# Mutations in a minibinder against a BppU N-terminal domain-containing protein

Our target was a BppU N-terminal domain-containing protein from a marine sediment metagenome: MGDVTLTPIQAVPGSVDGSTPQAMAAADNYIMRNDGKTILHFIKTGAGAATITIVTPKTVGGLAVAEQTFVVDATTGIEFAGPFPPDLYNDPSGDIDISTSEDTAITVQAIRL

Our starting binder had 77 residues: GRERRRRLRKLLYESFDPEDPSRPVRMHFLPSPKDILENPKFAAAPDYITYEPGMSEEEKKRIIDVMVARLEKELDQ

The site centred on the target strand bearing I78 and F80, which paired with the binder's first strand. On one side, the binder's first helix lay over target P13, F80 and L113. On the other, a loop and the second helix met target F84, P85, L88 and Y89. The third helix reached target P83.

Every structure and outcome here was predicted by computer, and nothing was measured in a lab. Each trial mutated the best binder so far, which I'll call the working design.

1. L30Q left predicted binding about on par with the starting design. In the loop after the first strand, leucine had rested against target F84 and Y89. Glutamine kept both, reached P85 and hydrogen-bonded to Q68 and Y89, while binder P31 lost target Q68. The new bonds may only have repaid the cost of burying a polar group. Leucine stayed.

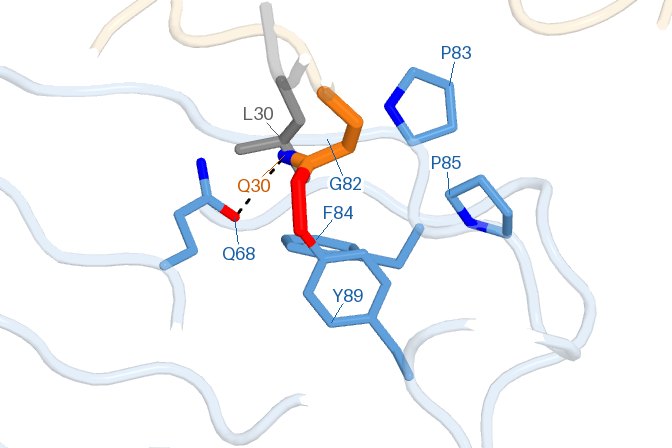
L30Q near target Q68, F84 and Y89, with the old side chain gray, the new one orange and target residues blue. In every panel, a dashed line is a polar contact in that particular model; some don't hold up in repeat predictions, and the text doesn't count them.

2. I36V was a predicted gain for binding. In the second helix, isoleucine had touched target V65 and L88. Valine, one carbon smaller, kept only L88, and binder H28 stopped packing against target E79. Those losses don't explain the improvement, but V36 entered the working design.

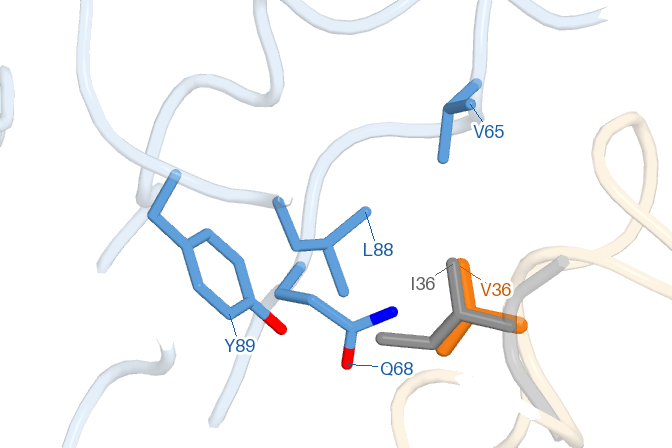
I36V beside target V65 and L88.

3. With M27Y and P46H, the complex was expected to form less readily. On the first strand, tyrosine kept methionine's contact with target F80, adding I39 and a hydrogen bond to the G82 backbone. The loop histidine bonded to target Q68, which proline had only grazed. However, binder L11 and L12 both lost target F80, so perhaps the bulky ring displaced the first helix. Neither mutation was tested alone, and neither was kept.

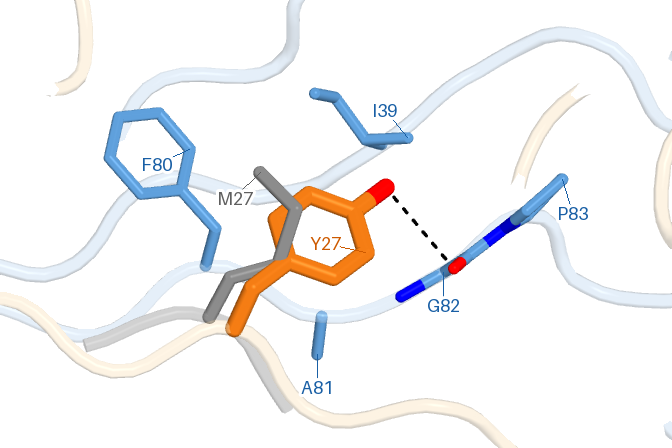
M27Y among target I39, F80 and G82.

4. E74R gave a binder predicted to be looser than the working design. Both side chains touched target P83 from the third helix. Farther away, binder L30 gained target G82, while binder P40 lost target V65 and a backbone bond to A66. The charge reversal may have acted indirectly, and it was dropped.

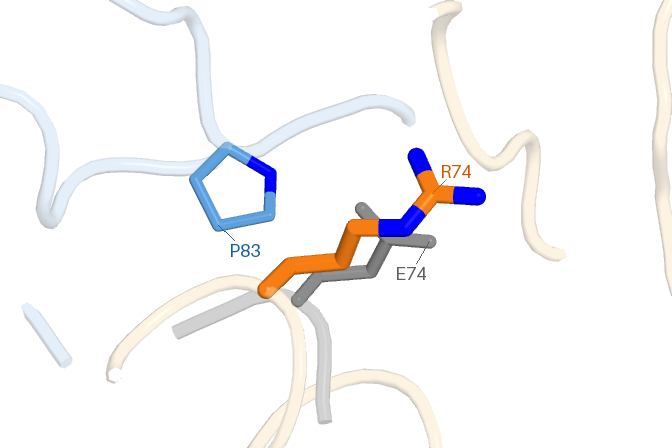
E74R next to target P83.

5. R7K was, as I read the prediction, a non-event for binding. Lysine preserved the first helix's contacts with target V12 and P13 but gave up arginine's packing and hydrogen bond at A11, suggesting that those contributed little. Arginine remained.

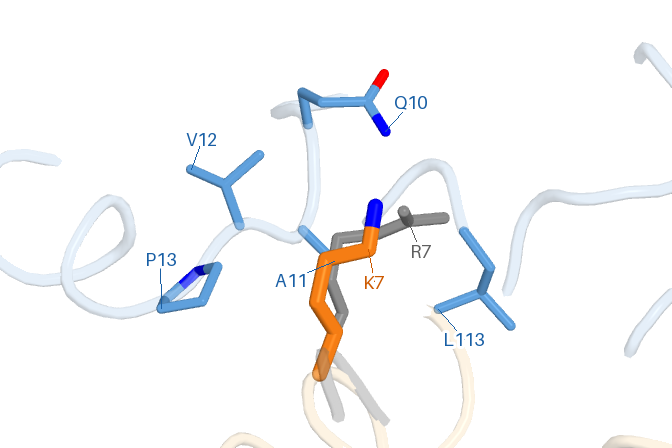
R7K alongside target A11, V12 and P13.

6. With P40M, the modelled complex formed far less readily. This loop proline had sat against target V60 and V65 and shared a backbone hydrogen bond with A66. The variant could not be placed reliably, so I can only infer that proline's rigidity helped shape the loop. Proline stayed.

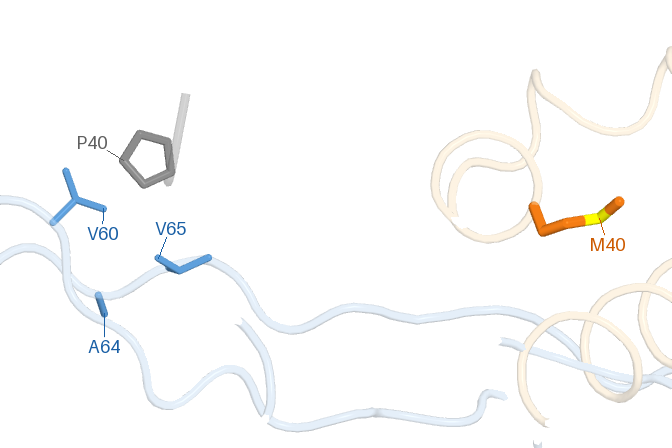
P40M laid onto the earlier design's pose, near target V60 and V65.

7. L12Y made predicted binding far looser and was discarded. From the first helix, leucine had pressed against target F80. The tyrosine variant had no dependable pose; plausibly, a large ring with a polar tip fitted badly into that hydrophobic space.

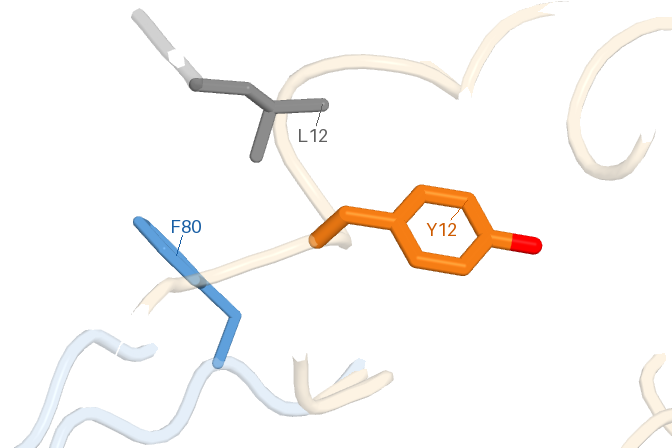
L12Y laid onto the earlier design's pose, beside target F80.

8. E14L was a large loss for computed binding. By now this first-helix glutamate only brushed target G14 and S15, and the variant's placement was uncertain, so contacts don't account for the drop. Glutamate was retained.

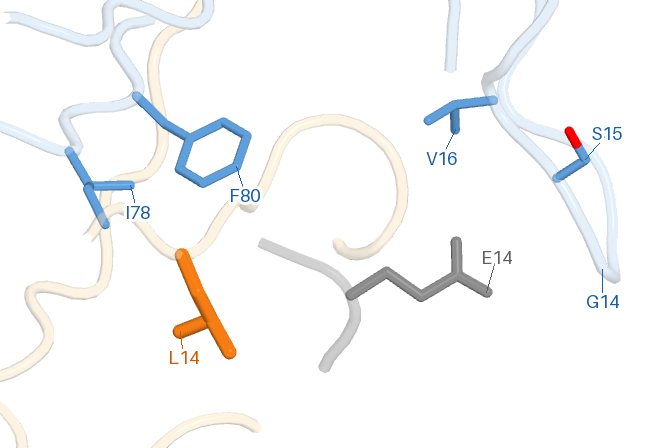
E14L laid onto the earlier design's pose, near target G14 and S15.

9. With Y48V, the complex was predicted to form more readily. Neither residue at this second-strand position made a lasting contact with the target. Valine generally suits strands, so I suspect an effect on the binder's own fold. V48 was carried forward.

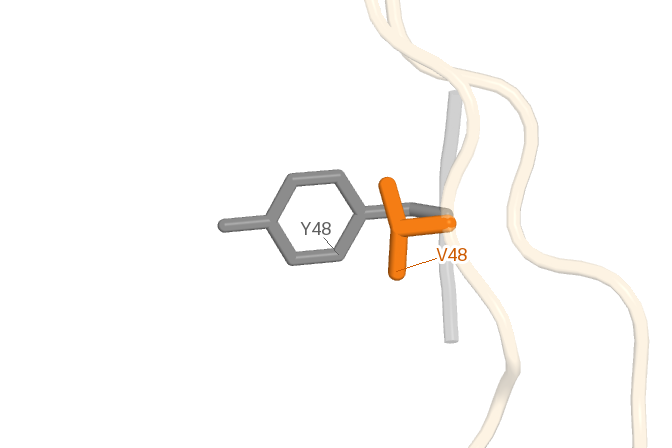
Y48V, with no target residue close enough to draw.

10. P33A and Y51M together gave tighter predicted binding. In the second helix, alanine traded proline's contacts with target P85 and L88 for K58 and D87. Nearby, binder P31 gained a backbone hydrogen bond to target Y89, and binder S32 and V36 met target P85 and V65, respectively. Position 51, on the second strand, had no steady target contact before or after. The helix may have settled more snugly, but the credit belongs to the pair, and both joined the working design.

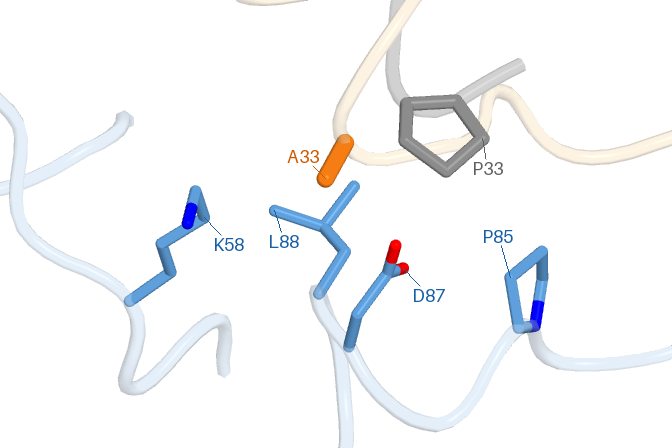
P33A among target K58, P85, D87 and L88.

11. L30N with S32L amounted to a large predicted loss. The original loop residues had covered target G82, F84, P85 and Y89, and no trustworthy pose emerged afterwards. Since glutamine had been tolerated at position 30, polarity alone seems an unlikely cause; asparagine's shorter reach or leucine's bulk at 32 might have mattered. Both were dropped.

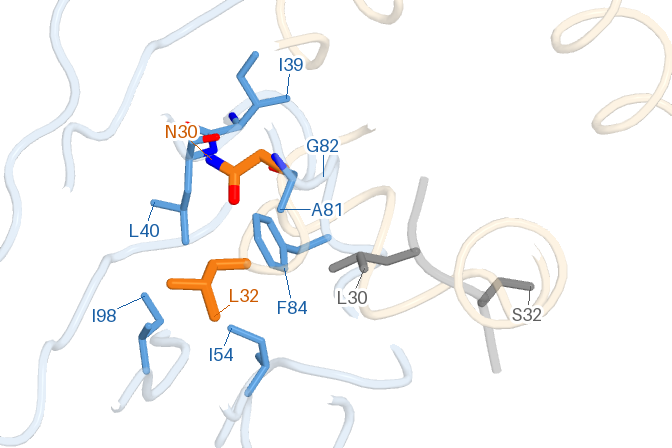
L30N and S32L laid onto the earlier design's pose, with target A81, G82 and F84.

12. With L12H, the complex was expected to form far less readily. Like tyrosine, histidine replaced the leucine lying against target F80 and left no convincing pose. Both results suggest that this spot disfavored rings with polar groups. Leucine stayed.

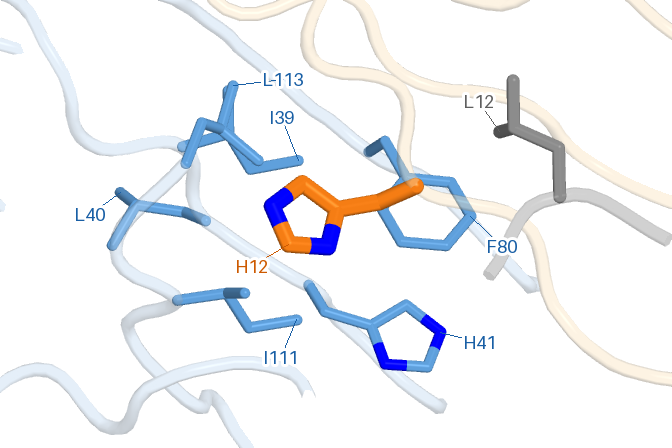
L12H laid onto the earlier design's pose, near target I39, F80 and I111.

13. A44I left computed binding level with the working design. The loop alanine had skimmed target Q68. Isoleucine made a backbone hydrogen bond to it, but binder V36 lost target V65, possibly an even trade. The mutation was not kept.

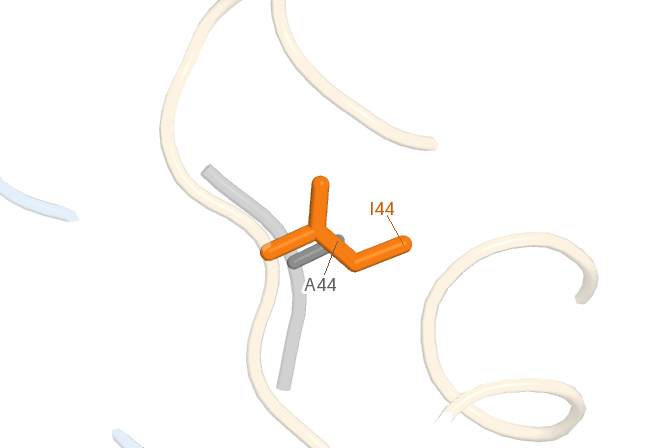
A44I, with no target residue close enough to draw.

14. P46T made little difference to predicted binding. Threonine held the loop's contact with target Q68 and added F70, while binder F42 gained a backbone bond to target A66. Perhaps offsetting this, binder P31, S32 and A33 lost their respective links to target Y89, P85 and D87. Proline remained.

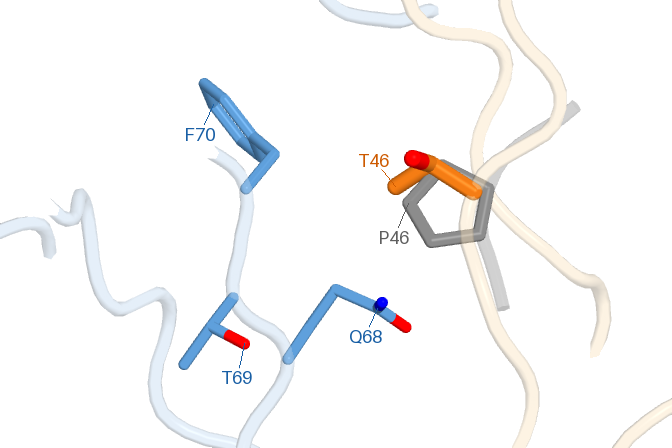
P46T beside target Q68, T69 and F70.

15. With R23E and F42I, the modelled complex formed far less readily. From its loop, arginine had hydrogen-bonded to the backbones of target K44, T76 and G77. Glutamate cannot donate such bonds, and it brought negative charge near target D73. In another loop, isoleucine lost phenylalanine's contact with target V60. Either mutation could have hurt, and both were discarded.

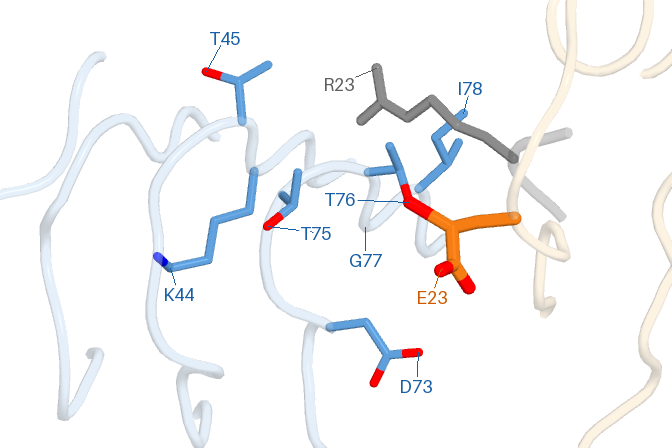
R23E near target K44, D73, T76 and G77.

16. L30P with A44G left predicted binding far looser. Proline kept leucine's contacts with target G82, F84 and Y89, but neighboring binder P31 lost target Q68 and Y89, and binder F42 lost target V60. Glycine gave up alanine's faint touch on target Q68. Stiffening one loop position while freeing another may have distorted the backbone. Neither was kept.

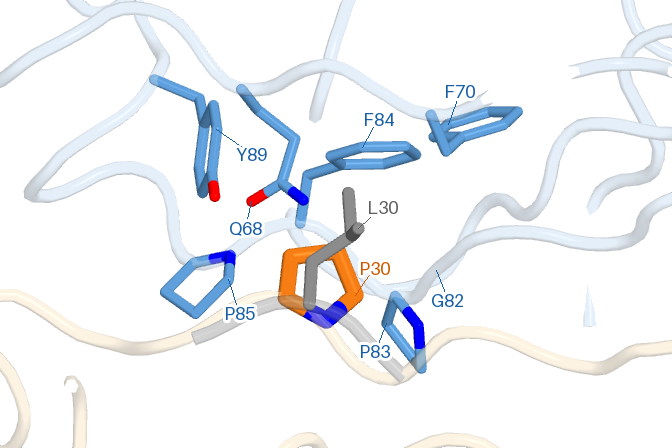
L30P among target G82, F84 and Y89.

17. L37A looked to me like a non-event for computed binding. Leucine had leaned on target V60 from the second helix, and alanine scarcely reached it. Binder L30 and P46 also lost target G82 and Q68, respectively, so these contacts seemed dispensable here. The working design kept leucine.

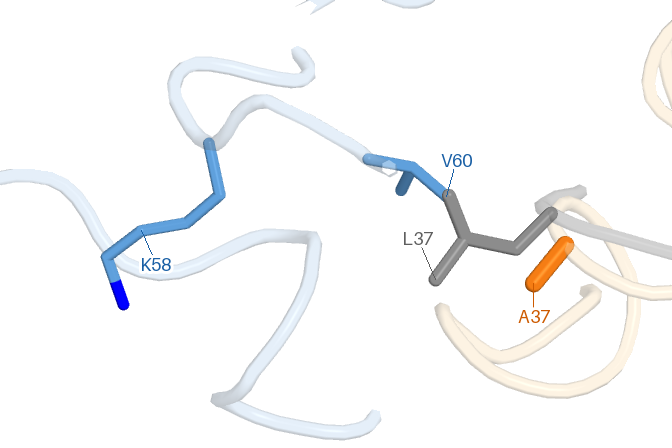
L37A near target K58 and V60.

18. With R23K and K61R, the complex was predicted to form less readily. Lysine kept the charge and the packing against target T76 and I78, but lost arginine's hydrogen bonds to the target backbone. Position 61, in the third helix, had no steady target contact either way. That points toward arginine's branched head at 23, though the trial didn't isolate it. Both mutations were dropped.

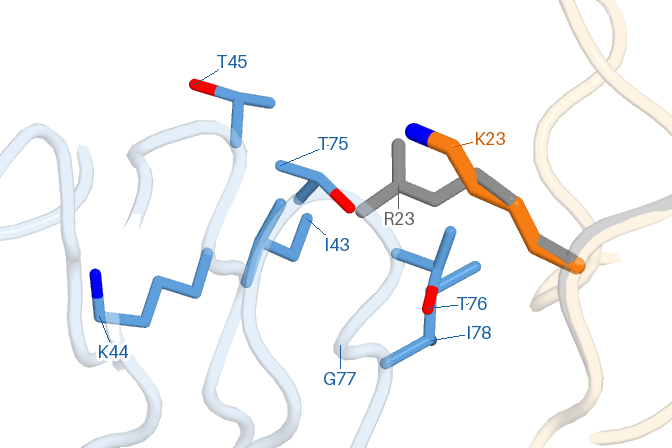
R23K beside target K44, T76, G77 and I78.

19. A33E with M51P gave far looser predicted binding. Glutamate formed a salt bridge with target K58 but sat near negatively charged D87, both of which alanine had touched. Binder R23 also lost its bonds to target K44 and G77. Proline at 51 made no steady target contact but, lacking a backbone NH, may have disrupted the second strand. The causes can't be separated, and neither mutation was kept.

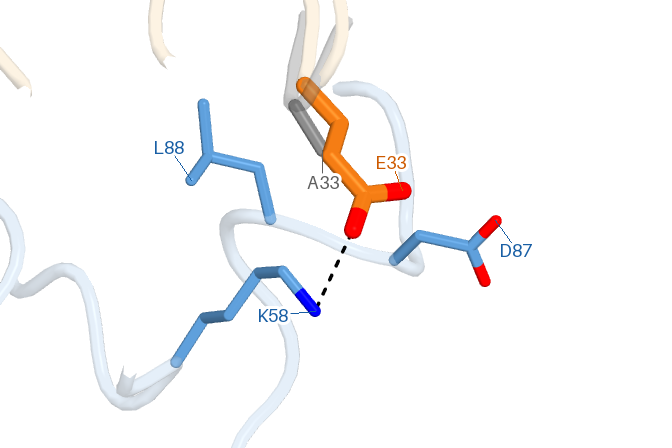
A33E near target K58 and D87.

The best design carried P33A, I36V, Y48V and Y51M, and was predicted to bind far better than the start, with a confidently modelled interface: GRERRRRLRKLLYESFDPEDPSRPVRMHFLPSAKDVLENPKFAAAPDVITMEPGMSEEEKKRIIDVMVARLEKELDQ

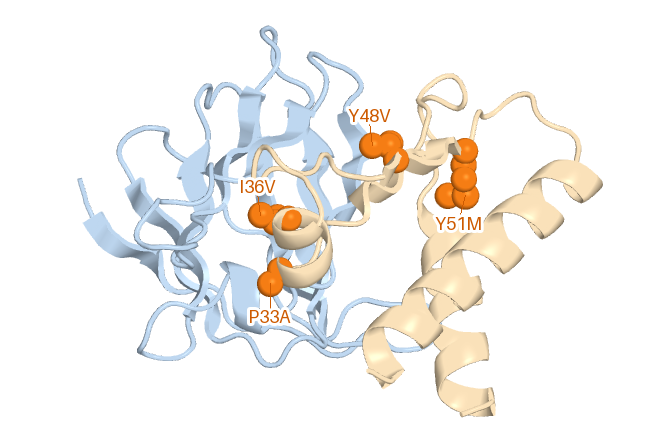
The final complex, with the target pale blue, the binder pale orange and side chains that differ from the start as orange spheres.

So what did this target want? The predictions favored a binder strand paired with target I78, F80 and G82, with binder R26 forming salt bridges to target D73 and E79, and binder H28 hydrogen-bonding to that same glutamate. Hydrophobic binder residues L11, L12, V25 and M27 surrounded target F80. Arginine appeared to suit position 23, where it could donate hydrogen bonds to the target backbone.

Elsewhere on the binder, the predictions favored leucine or glutamine at 30, valine at 36, proline at 40 and glutamate at 14 and 74. They also preferred valine at 48, away from the interface, and alanine at 33 together with methionine at 51. Positions 7, 37, 44 and 46 each tolerated a substitution. The predictions argued against polar rings at 12 and, less certainly because those mutations came in pairs, against tyrosine at 27, acids near target D73 or D87, and proline at 30 or 51.